Antibody substitutions against a Streptomyces GIY-YIG nuclease

The target was a GIY-YIG nuclease family protein from Streptomyces, possibly a single domain of it: MRTYVIGIEGSSLVKIGQTSVEPRERRGALQTGLPFELTLLWSVLGDYEAQLHERFAEYRVRGEWFDLSPLGDPLQVIQDAVKRLVVQSAIR

The starting antibody Fv, numbered sequentially along each chain, was: VH: EVQLLESGGGLVQPGGSLRLSCAASGISISDGYYTYWVRQAPGKGLEWIGSITSSYSTSTYYADSAKGRFTISRDNSKNTLYLQMNSLRAEDTAVYYCARPSKESAYGLALWGQGTLVTVSS VL: DIQMTQSPSSLSASVGDRVTITCQASESVRKIALAWYQQKPGKAPKLLIYRASSLQSGVPSRFSGSGSGTDFTLTISSLQPEDFATYYCQQYSALPPVSLTFGGGTKVEIK

Folding the sequences together gives this model.
């Protein structure tokens, strides 16, 4: 199970999701029917989707799509959040 | 102290080009936040022209009025953003501001420069 | 693009009056993405309200913001001499294509 981050052409939006298949394949499936190019920005081993969705709930735009630009660099923000979740799991 | 300072405005003929600068101090233009160019024609309201991120890729977004004619770029070593304006028209006459949010303001533009005047006239 | 219709375009008021300015969006706007600005002649705009209702640091408490969905309001509870200015609302939409839209402005003048 992997957590992935996908960007969309023309916006700062990111999709935060989880997948059991390769993230590139998941991006491909989501790309079907969309007029804007999707880009796989990052993925990590582990399922952090629910915790990330809860943490960033205020920045949700629609569904699993978030605009984290008010917090700074979206990838850095997400990566820092996952790092904290990994540390918390290791302490348990 | 955090400041934005626009420069490079002036008089230019229709069809001409001009490059505006937005120099930042006390804050990094590569900190992941958006910076916006906003203009105001004499006696008119505020109009967004475009924006640039410092995130995972150089992403620029433009209003329809600017697409194809204006280009936003940045030079991180100089902590400066640029607005390259080409094929200028009389309706591009305005005061041009750069502006950006703070962490607390989310999408509210908490920091503005003083503006630089561009006049497009024969 | 989301259009922001600001009302009224101008108003005259006396010191001490309660002033209400409205913005109506052509489609729903998230509160987090709604802001209000004050601008005096020859000056850059100044942020007053962000997140629809949060007061920017240094802004007097007589200013307040409210609303959701398509309808938002800026209120000045007791107008002061320094409040004669033009006011703008602003929205941001991250849905492609990205847009940042200002209302047309409301000029507040001395009666």
């Amino acid at each position: 199970m992997r957590t992935y981050v996908i960007g969309i052409e023309g916006s700062s939006l990111v999709k935060i999701g989880q997948t059991s298949v390769e993230p590139r394949e998941r991006r491909g499936a989501l790309q079907t029917g969309l007029p804007f190019e999707l880009t796989l920005l990052w993925s990590v081993l582990g399922d952090y989707e629910a915790q990330l969705h809860e943490r960033f709930a205020e920045y949700r735009v629609r569904g699993e799509w978030f605009d984290l630009s008010p917090l700074g660099d979206p990838l850095q923000v997400i990566q820092d959040a996952v790092k904290r979740l990994v540390v918390q799991s290791a302490i348990r | 102290e955090v400041q934005l300072l626009e420069s490079g405005g002036g008089l230019v003929q229709p069809g001409g080009s001009l490059r505006l600068s937005c120099a930042a101090s006390g804050i990094s233009i590569s900190d992941g936040y958006y910076t916006y160019w906003v203009r105001q024609a004499p006696g008119k309201g505020l109009e967004w022209i475009g924006s640039i991120t410092s995130s995972y890729s150089t992403s620029t977004y433009y209003a329809d009025s600017a697409k194809g004619r204006f280009t936003i770029s940045r030079d991180n070593s100089k902590n400066t953003l640029y607005l390259q304006m080409n094929s200028l028209r009389a309706e591009d006459t305005a005061v041009y501001y750069c502006a950006r949010p703070s962490k607390e303001s989310a999408y509210g533009l908490a920091l503005w420069g003083q503006g630089t005047l561009v006049t497009v006239s024969s | 693009d989301i259009q922001m219709t600001q009302s009224p375009s101008s108003l005259s008021a006396s010191v001490g009056d309660r002033v209400t300015i409205t913005c109506q969006a052509s489609e729903s706007v998230r509160k987090i993405a709604l802001a209000w600005y004050q601008q005096k002649p020859g000056k850059a705009p100044k942020l007053l309200i962000y997140r629809a209702s949060s007061l920017q640091s240094g802004v007097p408490s007589r200013f307040s913001g409210s609303g959701s969905g398509t309808d938002f309001t800026l209120t000045i509870s007791s107008l002061q001499p320094e409040d004669f200015a033009t006011y703008y609302c602003q929205q941001y939409s991250a849905l492609p294509p990205v847009s940042l839209t200002f209302g047309g402005g409301t000029k507040v003048e001395i009666k």

All structures and binding outcomes here were predicted by computation, and none was measured in an assay.

Trial 1 paired heavy-chain Y33T with light-chain I32W, and the verdict was a large predicted loss. In the reference, initially the starting design, heavy-chain Tyr33 (CDR-H1) had rested on target Gly72, and light-chain Ile32 (CDR-L1) on target Glu58 and Tyr59. The variant could not be placed reliably, so neither substitution could be singled out.

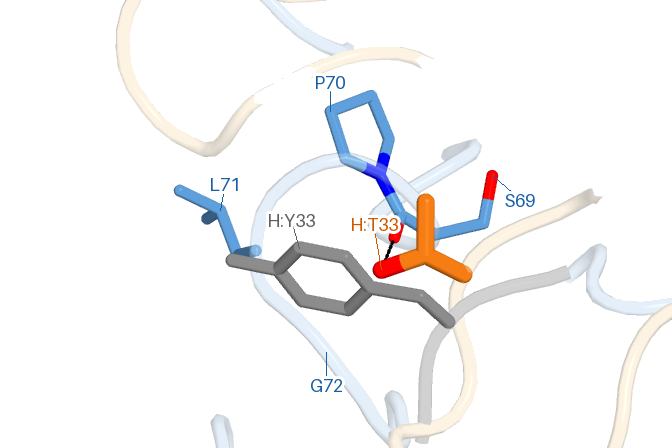
Heavy-chain Y33T near target Ser69 to Gly72, with the old side chain gray, the new one orange and target residues blue. Dashes in these pictures mark polar contacts in a single prediction; only those that persist from model to model count as bonds in the text.

Introduced together in trial 2, heavy-chain Y33A and light-chain R30Q compromised predicted affinity. Ala33 only grazed target Ser69, while Gln30 (CDR-L1) gave up the arginine's packing on target Val61 and just brushed Arg60. The binder shifted, gaining hydrogen bonds to the target backbone at Ile8 and Asp73 but losing the one from light-chain Ala94 to target Ser11. The shorter side chains may have held the original pose less well.

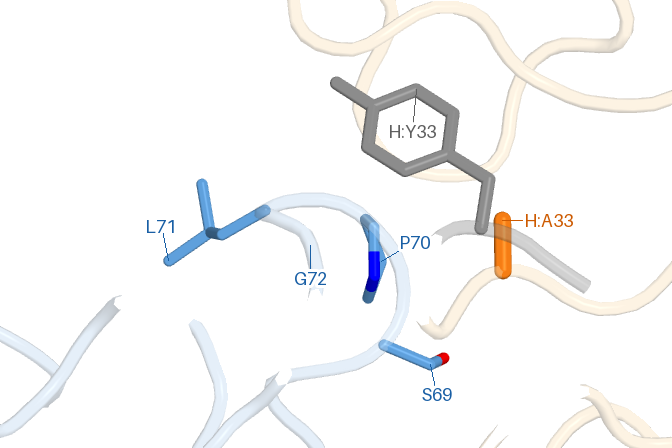
Heavy-chain Y33A with target Ser69, Pro70, Leu71 and Gly72.

In trial 3, heavy-chain P101F and A110G sharply decreased predicted affinity. Neither CDR-H3 residue had steadily touched the target. Phe101 now reached target Ser69 and Pro70, but the pose moved, and heavy-chain Ala106 left that same proline. Removing a proline and adding a glycine both free the backbone, which may have unsettled the loop.

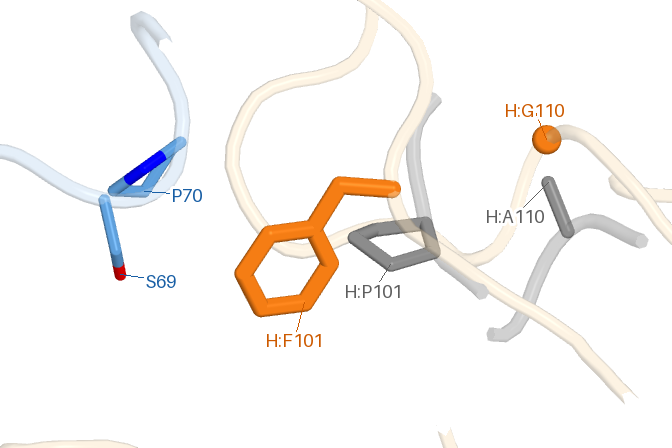
Heavy-chain P101F and A110G with target Ser69 and Pro70.

The light-chain P97G variant of trial 4 was modelled as a weaker binder. Neither residue made lasting contact from this CDR-L3 position. Hydrogen bonds to target Asp67 appeared elsewhere, but packing on target Val61, Pro70 and Pro74 was lost. The proline's rigid ring probably helped by shaping the loop.

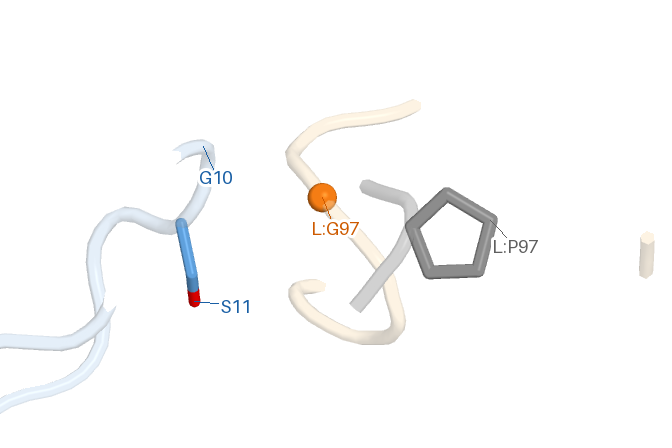
Light-chain P97G with target Gly10 and Ser11.

Trial 5 tested light-chain P96L, and the predicted verdict was neutral. Pro96 in CDR-L3 had lain against target Ser11 and Phe36; leucine kept both and added Gly10. In this setting either nonpolar side chain seemed to serve, and the reference was retained.

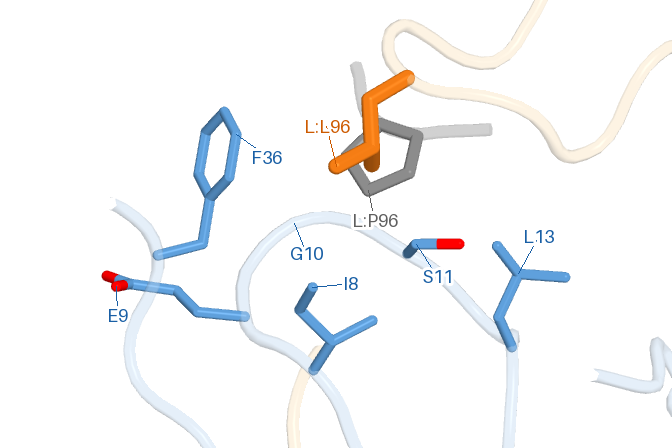
Light-chain P96L with target Gly10, Ser11, Phe36 and their neighbours.

Introduced alone in trial 6, light-chain A94G severely compromised predicted affinity. Ala94 in CDR-L3 had made a backbone hydrogen bond to target Ser11 and nestled against Leu13 and Asp67. With glycine, no dependable binding position emerged, suggesting that the methyl group mattered for packing, backbone restraint or both.

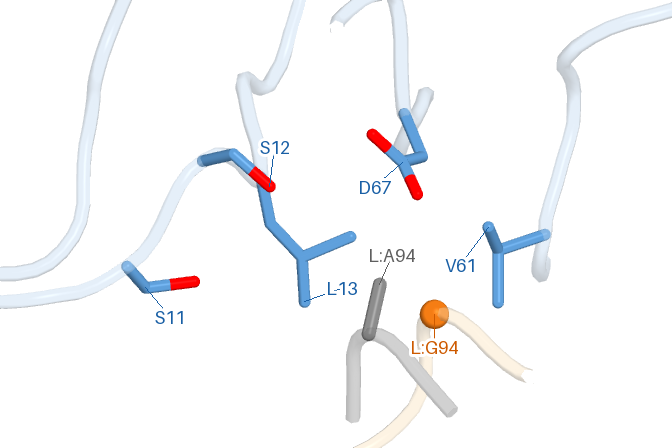
Light-chain A94G with target Ser11, Ser12, Leu13, Val61 and Asp67.

In trial 7, heavy-chain Y34P with light-chain A94G decreased predicted affinity. Tyr34 (CDR-H1) had hydrogen-bonded to target Ser12 and leaned on Ser12 and Ser69, whereas proline only skimmed Ser69. Gly94 lacked the bond to target Ser11 and touched its neighbours lightly. The contacts did not explain why the pair suffered less than A94G alone.

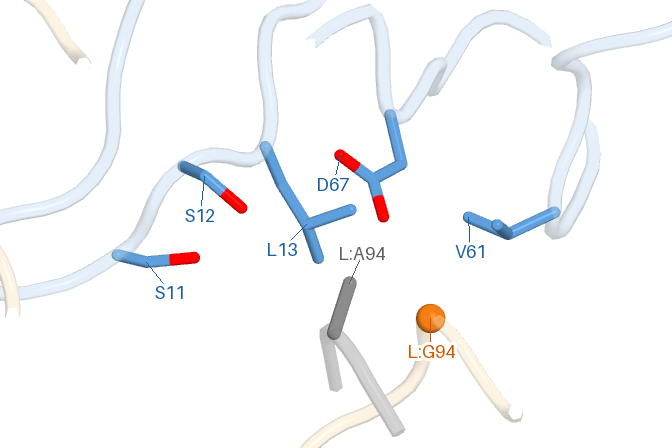
Light-chain A94G, from the double variant, with target Ser11, Leu13 and Asp67.

With heavy-chain Y33G and S55G, the variant in trial 8 appeared weaker in the model. Gly33 kept only faint contact with target Ser69 and Gly72, and position 55 (CDR-H2) was marginal near target Asp73 before and after. The surrounding contacts rearranged as in trial 2, hinting that loss of the Tyr33 ring was the shared cause.

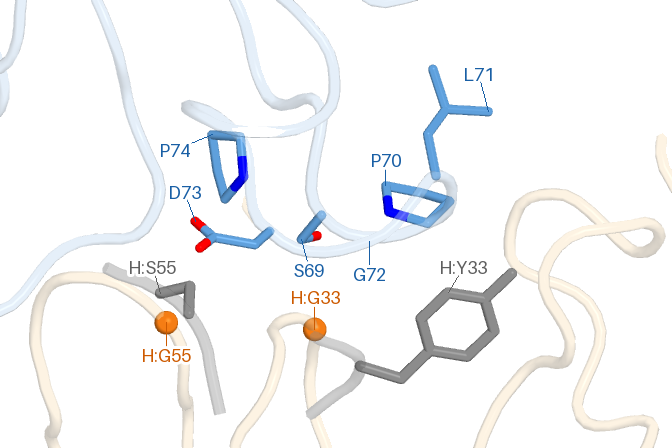
Heavy-chain Y33G and S55G with target Ser69 to Pro74.

Trial 9 combined heavy-chain Y34L and Y56L, and the verdict was a predicted gain. Leu34 surrendered the hydrogen bond to target Ser12 and merely brushed Ser69. Tyr56 (CDR-H2) had covered target Leu41, Pro74 and Leu75, while leucine only grazed Asp73. These sparser contacts did not account for the gain, nor could either substitution take sole credit. Both were carried into the new reference.

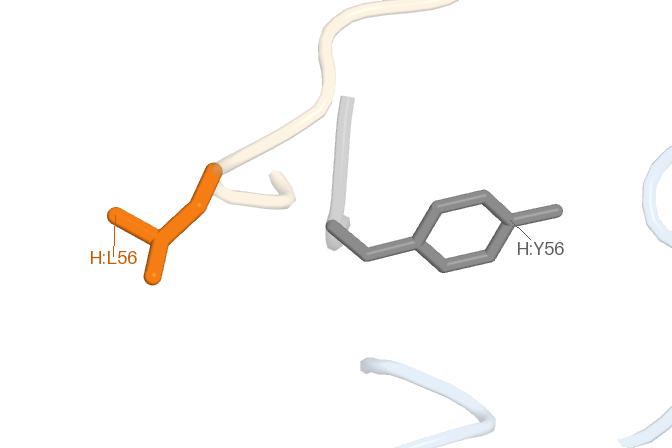
Heavy-chain Y56L, with the old binder laid onto the new pose and no target residue close enough to draw.

Introduced in trial 10, light-chain R30E greatly compromised predicted affinity. Glutamate hardly reached target Val61, where arginine had packed, and heavy-chain Ala106 left target Pro70. Besides being shorter, glutamate brought negative charge to a site containing target Glu58 and Asp67, which may have added repulsion.

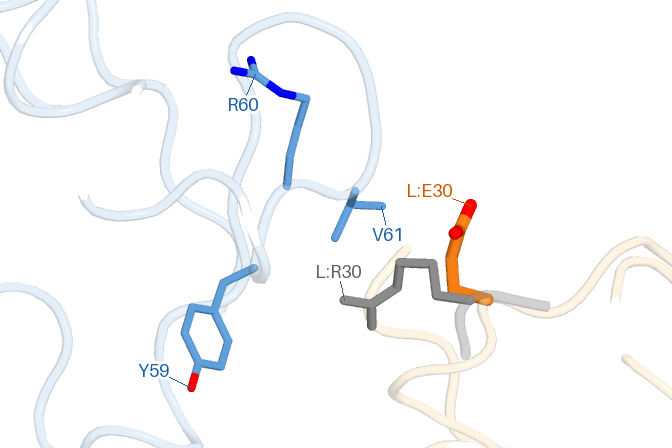
Light-chain R30E with target Tyr59, Arg60 and Val61.

In trial 11, light-chain P96L, now on the Leu34 and Leu56 background, sharply decreased predicted affinity. Proline had sat against target Gly10 and Ser11, but leucine only skimmed Ile8 and Ser11. The binder moved, and light-chain Ala94 and Val98 both lost their hold on target Ser11. Since trial 5 had been neutral, tolerance for leucine apparently depended on the rest of the interface.

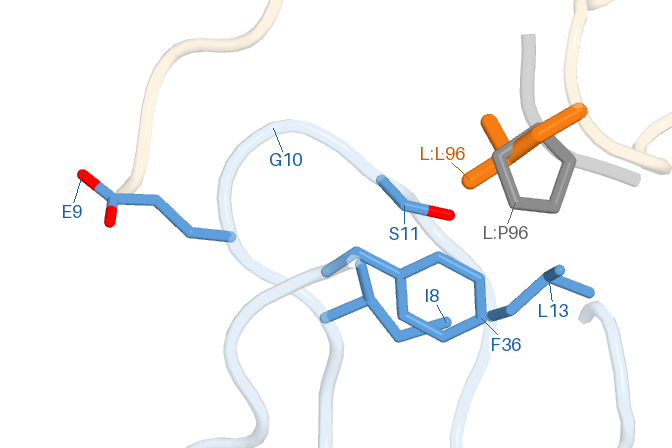
Light-chain P96L on the new background, with target Ile8 to Ser11, Leu13 and Phe36.

The heavy-chain S55N, light-chain R30P variant of trial 12 was modelled as a weaker binder. Ser55 had by now settled against target Asp73, which asparagine scarcely touched. Pro30 made no steady contact. Like glutamine and glutamate, it failed to reproduce arginine's packing on target Val61, though its own share of the loss was not isolated.

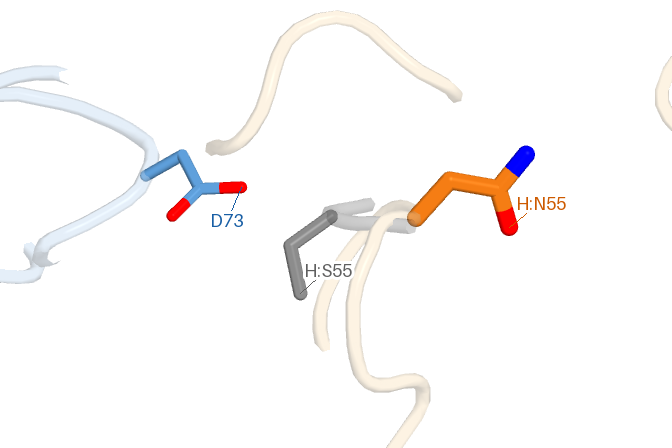
Heavy-chain S55N with target Asp73.

Trial 13 paired heavy-chain Y33Q with light-chain Y92E, for a predicted loss. Tyr33, which in this reference lay on target Pro70 and Leu71, gave way to a glutamine hydrogen-bonded to the Pro70 backbone. Position 92 (CDR-L3) lost its faint contact with target Ser12 and Asp67. A polar bond may have been a poor exchange for ring packing, or glutamate may have been unwelcome near target Asp67.

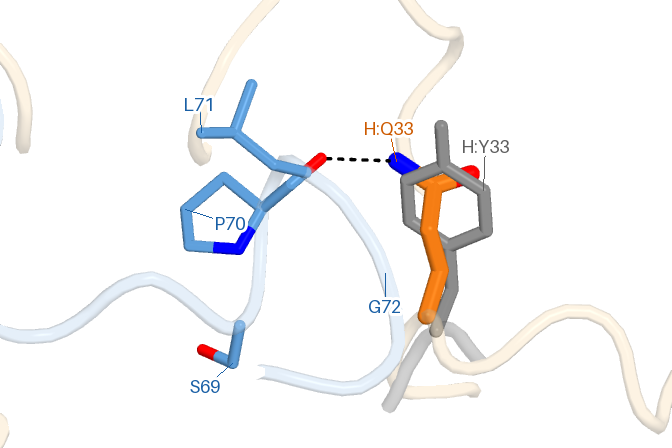
Heavy-chain Y33Q with target Ser69, Pro70, Leu71 and Gly72.

Introduced in trial 14, light-chain L95I improved predicted affinity. Both isomers packed on target Val61 from CDR-L3, so the contacts did not reveal why. Isoleucine branches closer to the backbone and may have fitted the valine better or steadied the loop. It joined Leu34 and Leu56 in the reference.

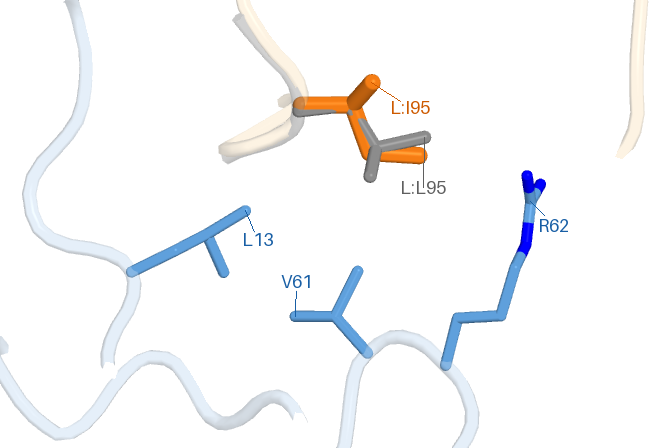
Light-chain L95I with target Leu13, Val61 and Arg62.

In trial 15, heavy-chain D31Q left predicted affinity about the same. Aspartate and glutamine alike only brushed target Gly72 from CDR-H1, although heavy-chain Leu34 settled onto target Ser69. Charge seemed to matter little at this peripheral position, and the substitution was not kept.

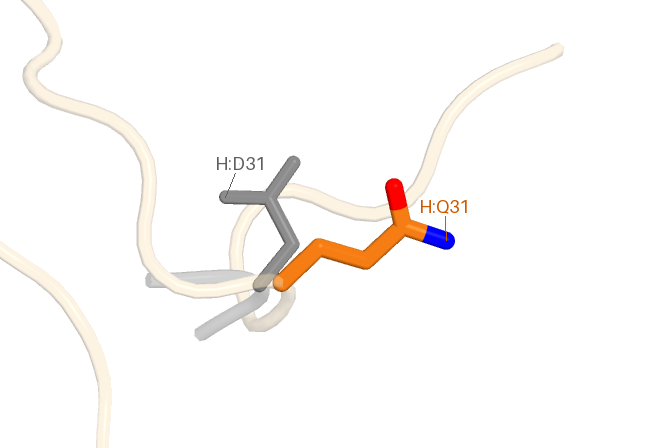
Heavy-chain D31Q, with no target residue close enough to draw.

The heavy-chain A106I, Y107N variant of trial 16 was modelled as a far weaker binder. Both original CDR-H3 residues had pressed on target Pro70, and Tyr107 had also packed against and hydrogen-bonded to target Asp67. The variant had no trustworthy placement. Crowding by isoleucine, loss of the ring, or both could have been responsible.

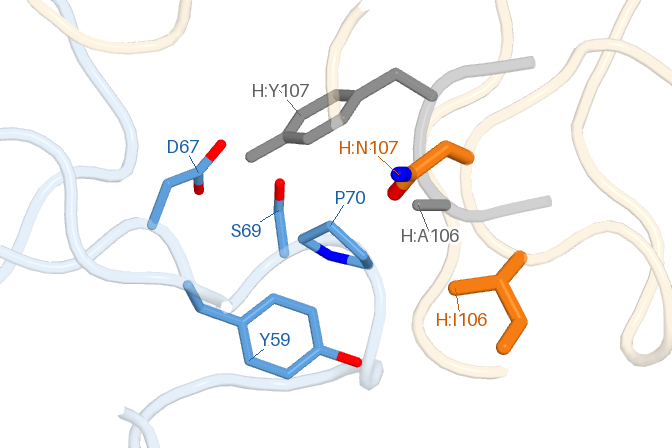
Heavy-chain A106I and Y107N laid onto the earlier design's pose, with target Tyr59, Asp67, Ser69 and Pro70.

Trial 17 tested heavy-chain Y107R, and the verdict was a predicted loss. Arginine formed a salt bridge to target Asp67 and a hydrogen bond to Ser69, and light-chain Arg30 also paired with that aspartate. Yet neither heavy-chain position 106 nor 107 still packed on target Pro70. Added polar bonds apparently could not replace a flat ring against proline.

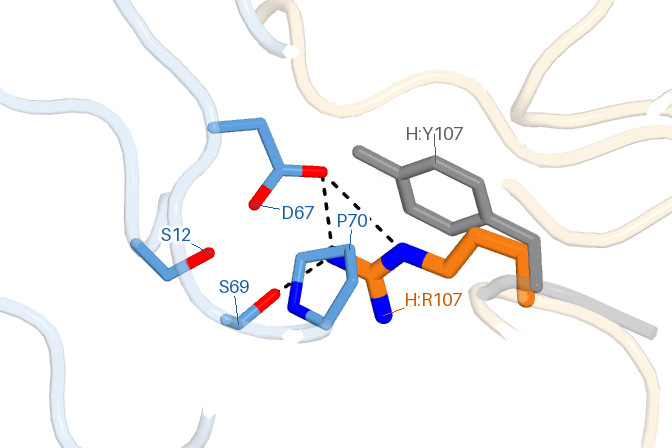
Heavy-chain Y107R with target Ser12, Asp67, Ser69 and Pro70.

Introduced in trial 18, light-chain A94V severely compromised predicted affinity. Valine kept the backbone bond to target Ser11 and the packing on Leu13 and Asp67, and added Val61, so no lost contact explained the result. Taken with glycine, it suggested a snug site suited to a single methyl group.

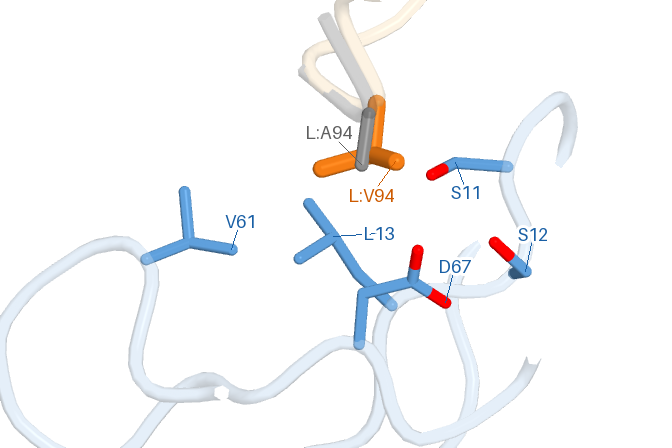
Light-chain A94V with target Ser11, Ser12, Leu13, Val61 and Asp67.

The best design came from trial 14 and carried heavy-chain Y34L and Y56L with light-chain L95I. It was predicted to bind better than the start, with moderate confidence in its interface, where Leu56 now rested on target Leu75.

Its sequence was: VH: EVQLLESGGGLVQPGGSLRLSCAASGISISDGYLTYWVRQAPGKGLEWIGSITSSLSTSTYYADSAKGRFTISRDNSKNTLYLQMNSLRAEDTAVYYCARPSKESAYGLALWGQGTLVTVSS VL: DIQMTQSPSSLSASVGDRVTITCQASESVRKIALAWYQQKPGKAPKLLIYRASSLQSGVPSRFSGSGSGTDFTLTISSLQPEDFATYYCQQYSAIPPVSLTFGGGTKVEIK

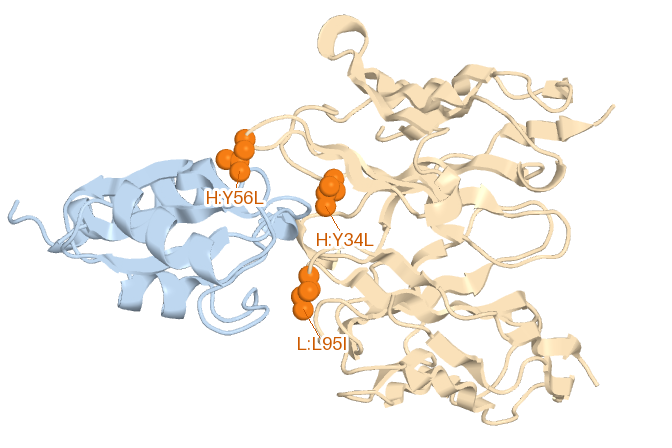
The whole final complex, with the target pale blue, the binder pale orange and side chains that differ from the start as orange spheres.

Overall, the predictions favored close packing around target Asp67 and Pro70. Heavy-chain Tyr107 offered both a ring and a hydrogen bond there, supported by small Ala106 and aromatic Tyr33, although those two were changed only in pairs. Many poorer variants lost the Ala106 contact. Leucines at heavy-chain 34 and 56 were favored together.

Along target Gly10 to Leu13, the predictions favored alanine at light-chain 94, with its backbone bond to Ser11, and prolines at 96 and 97; heavy-chain Tyr61 and light-chain Val98 also lay on this stretch. At target Val61 they preferred light-chain Ile95 and the long, positive Arg30. Light-chain Ile32 packed on target Glu58 and Tyr59, and Arg51, never varied, formed a salt bridge with that glutamate.

The predictions argued against glycine at light-chain 94 or 97, added bulk at 94, negative charge at light-chain 30, and trading aromatic packing on target Pro70 for extra polar bonds.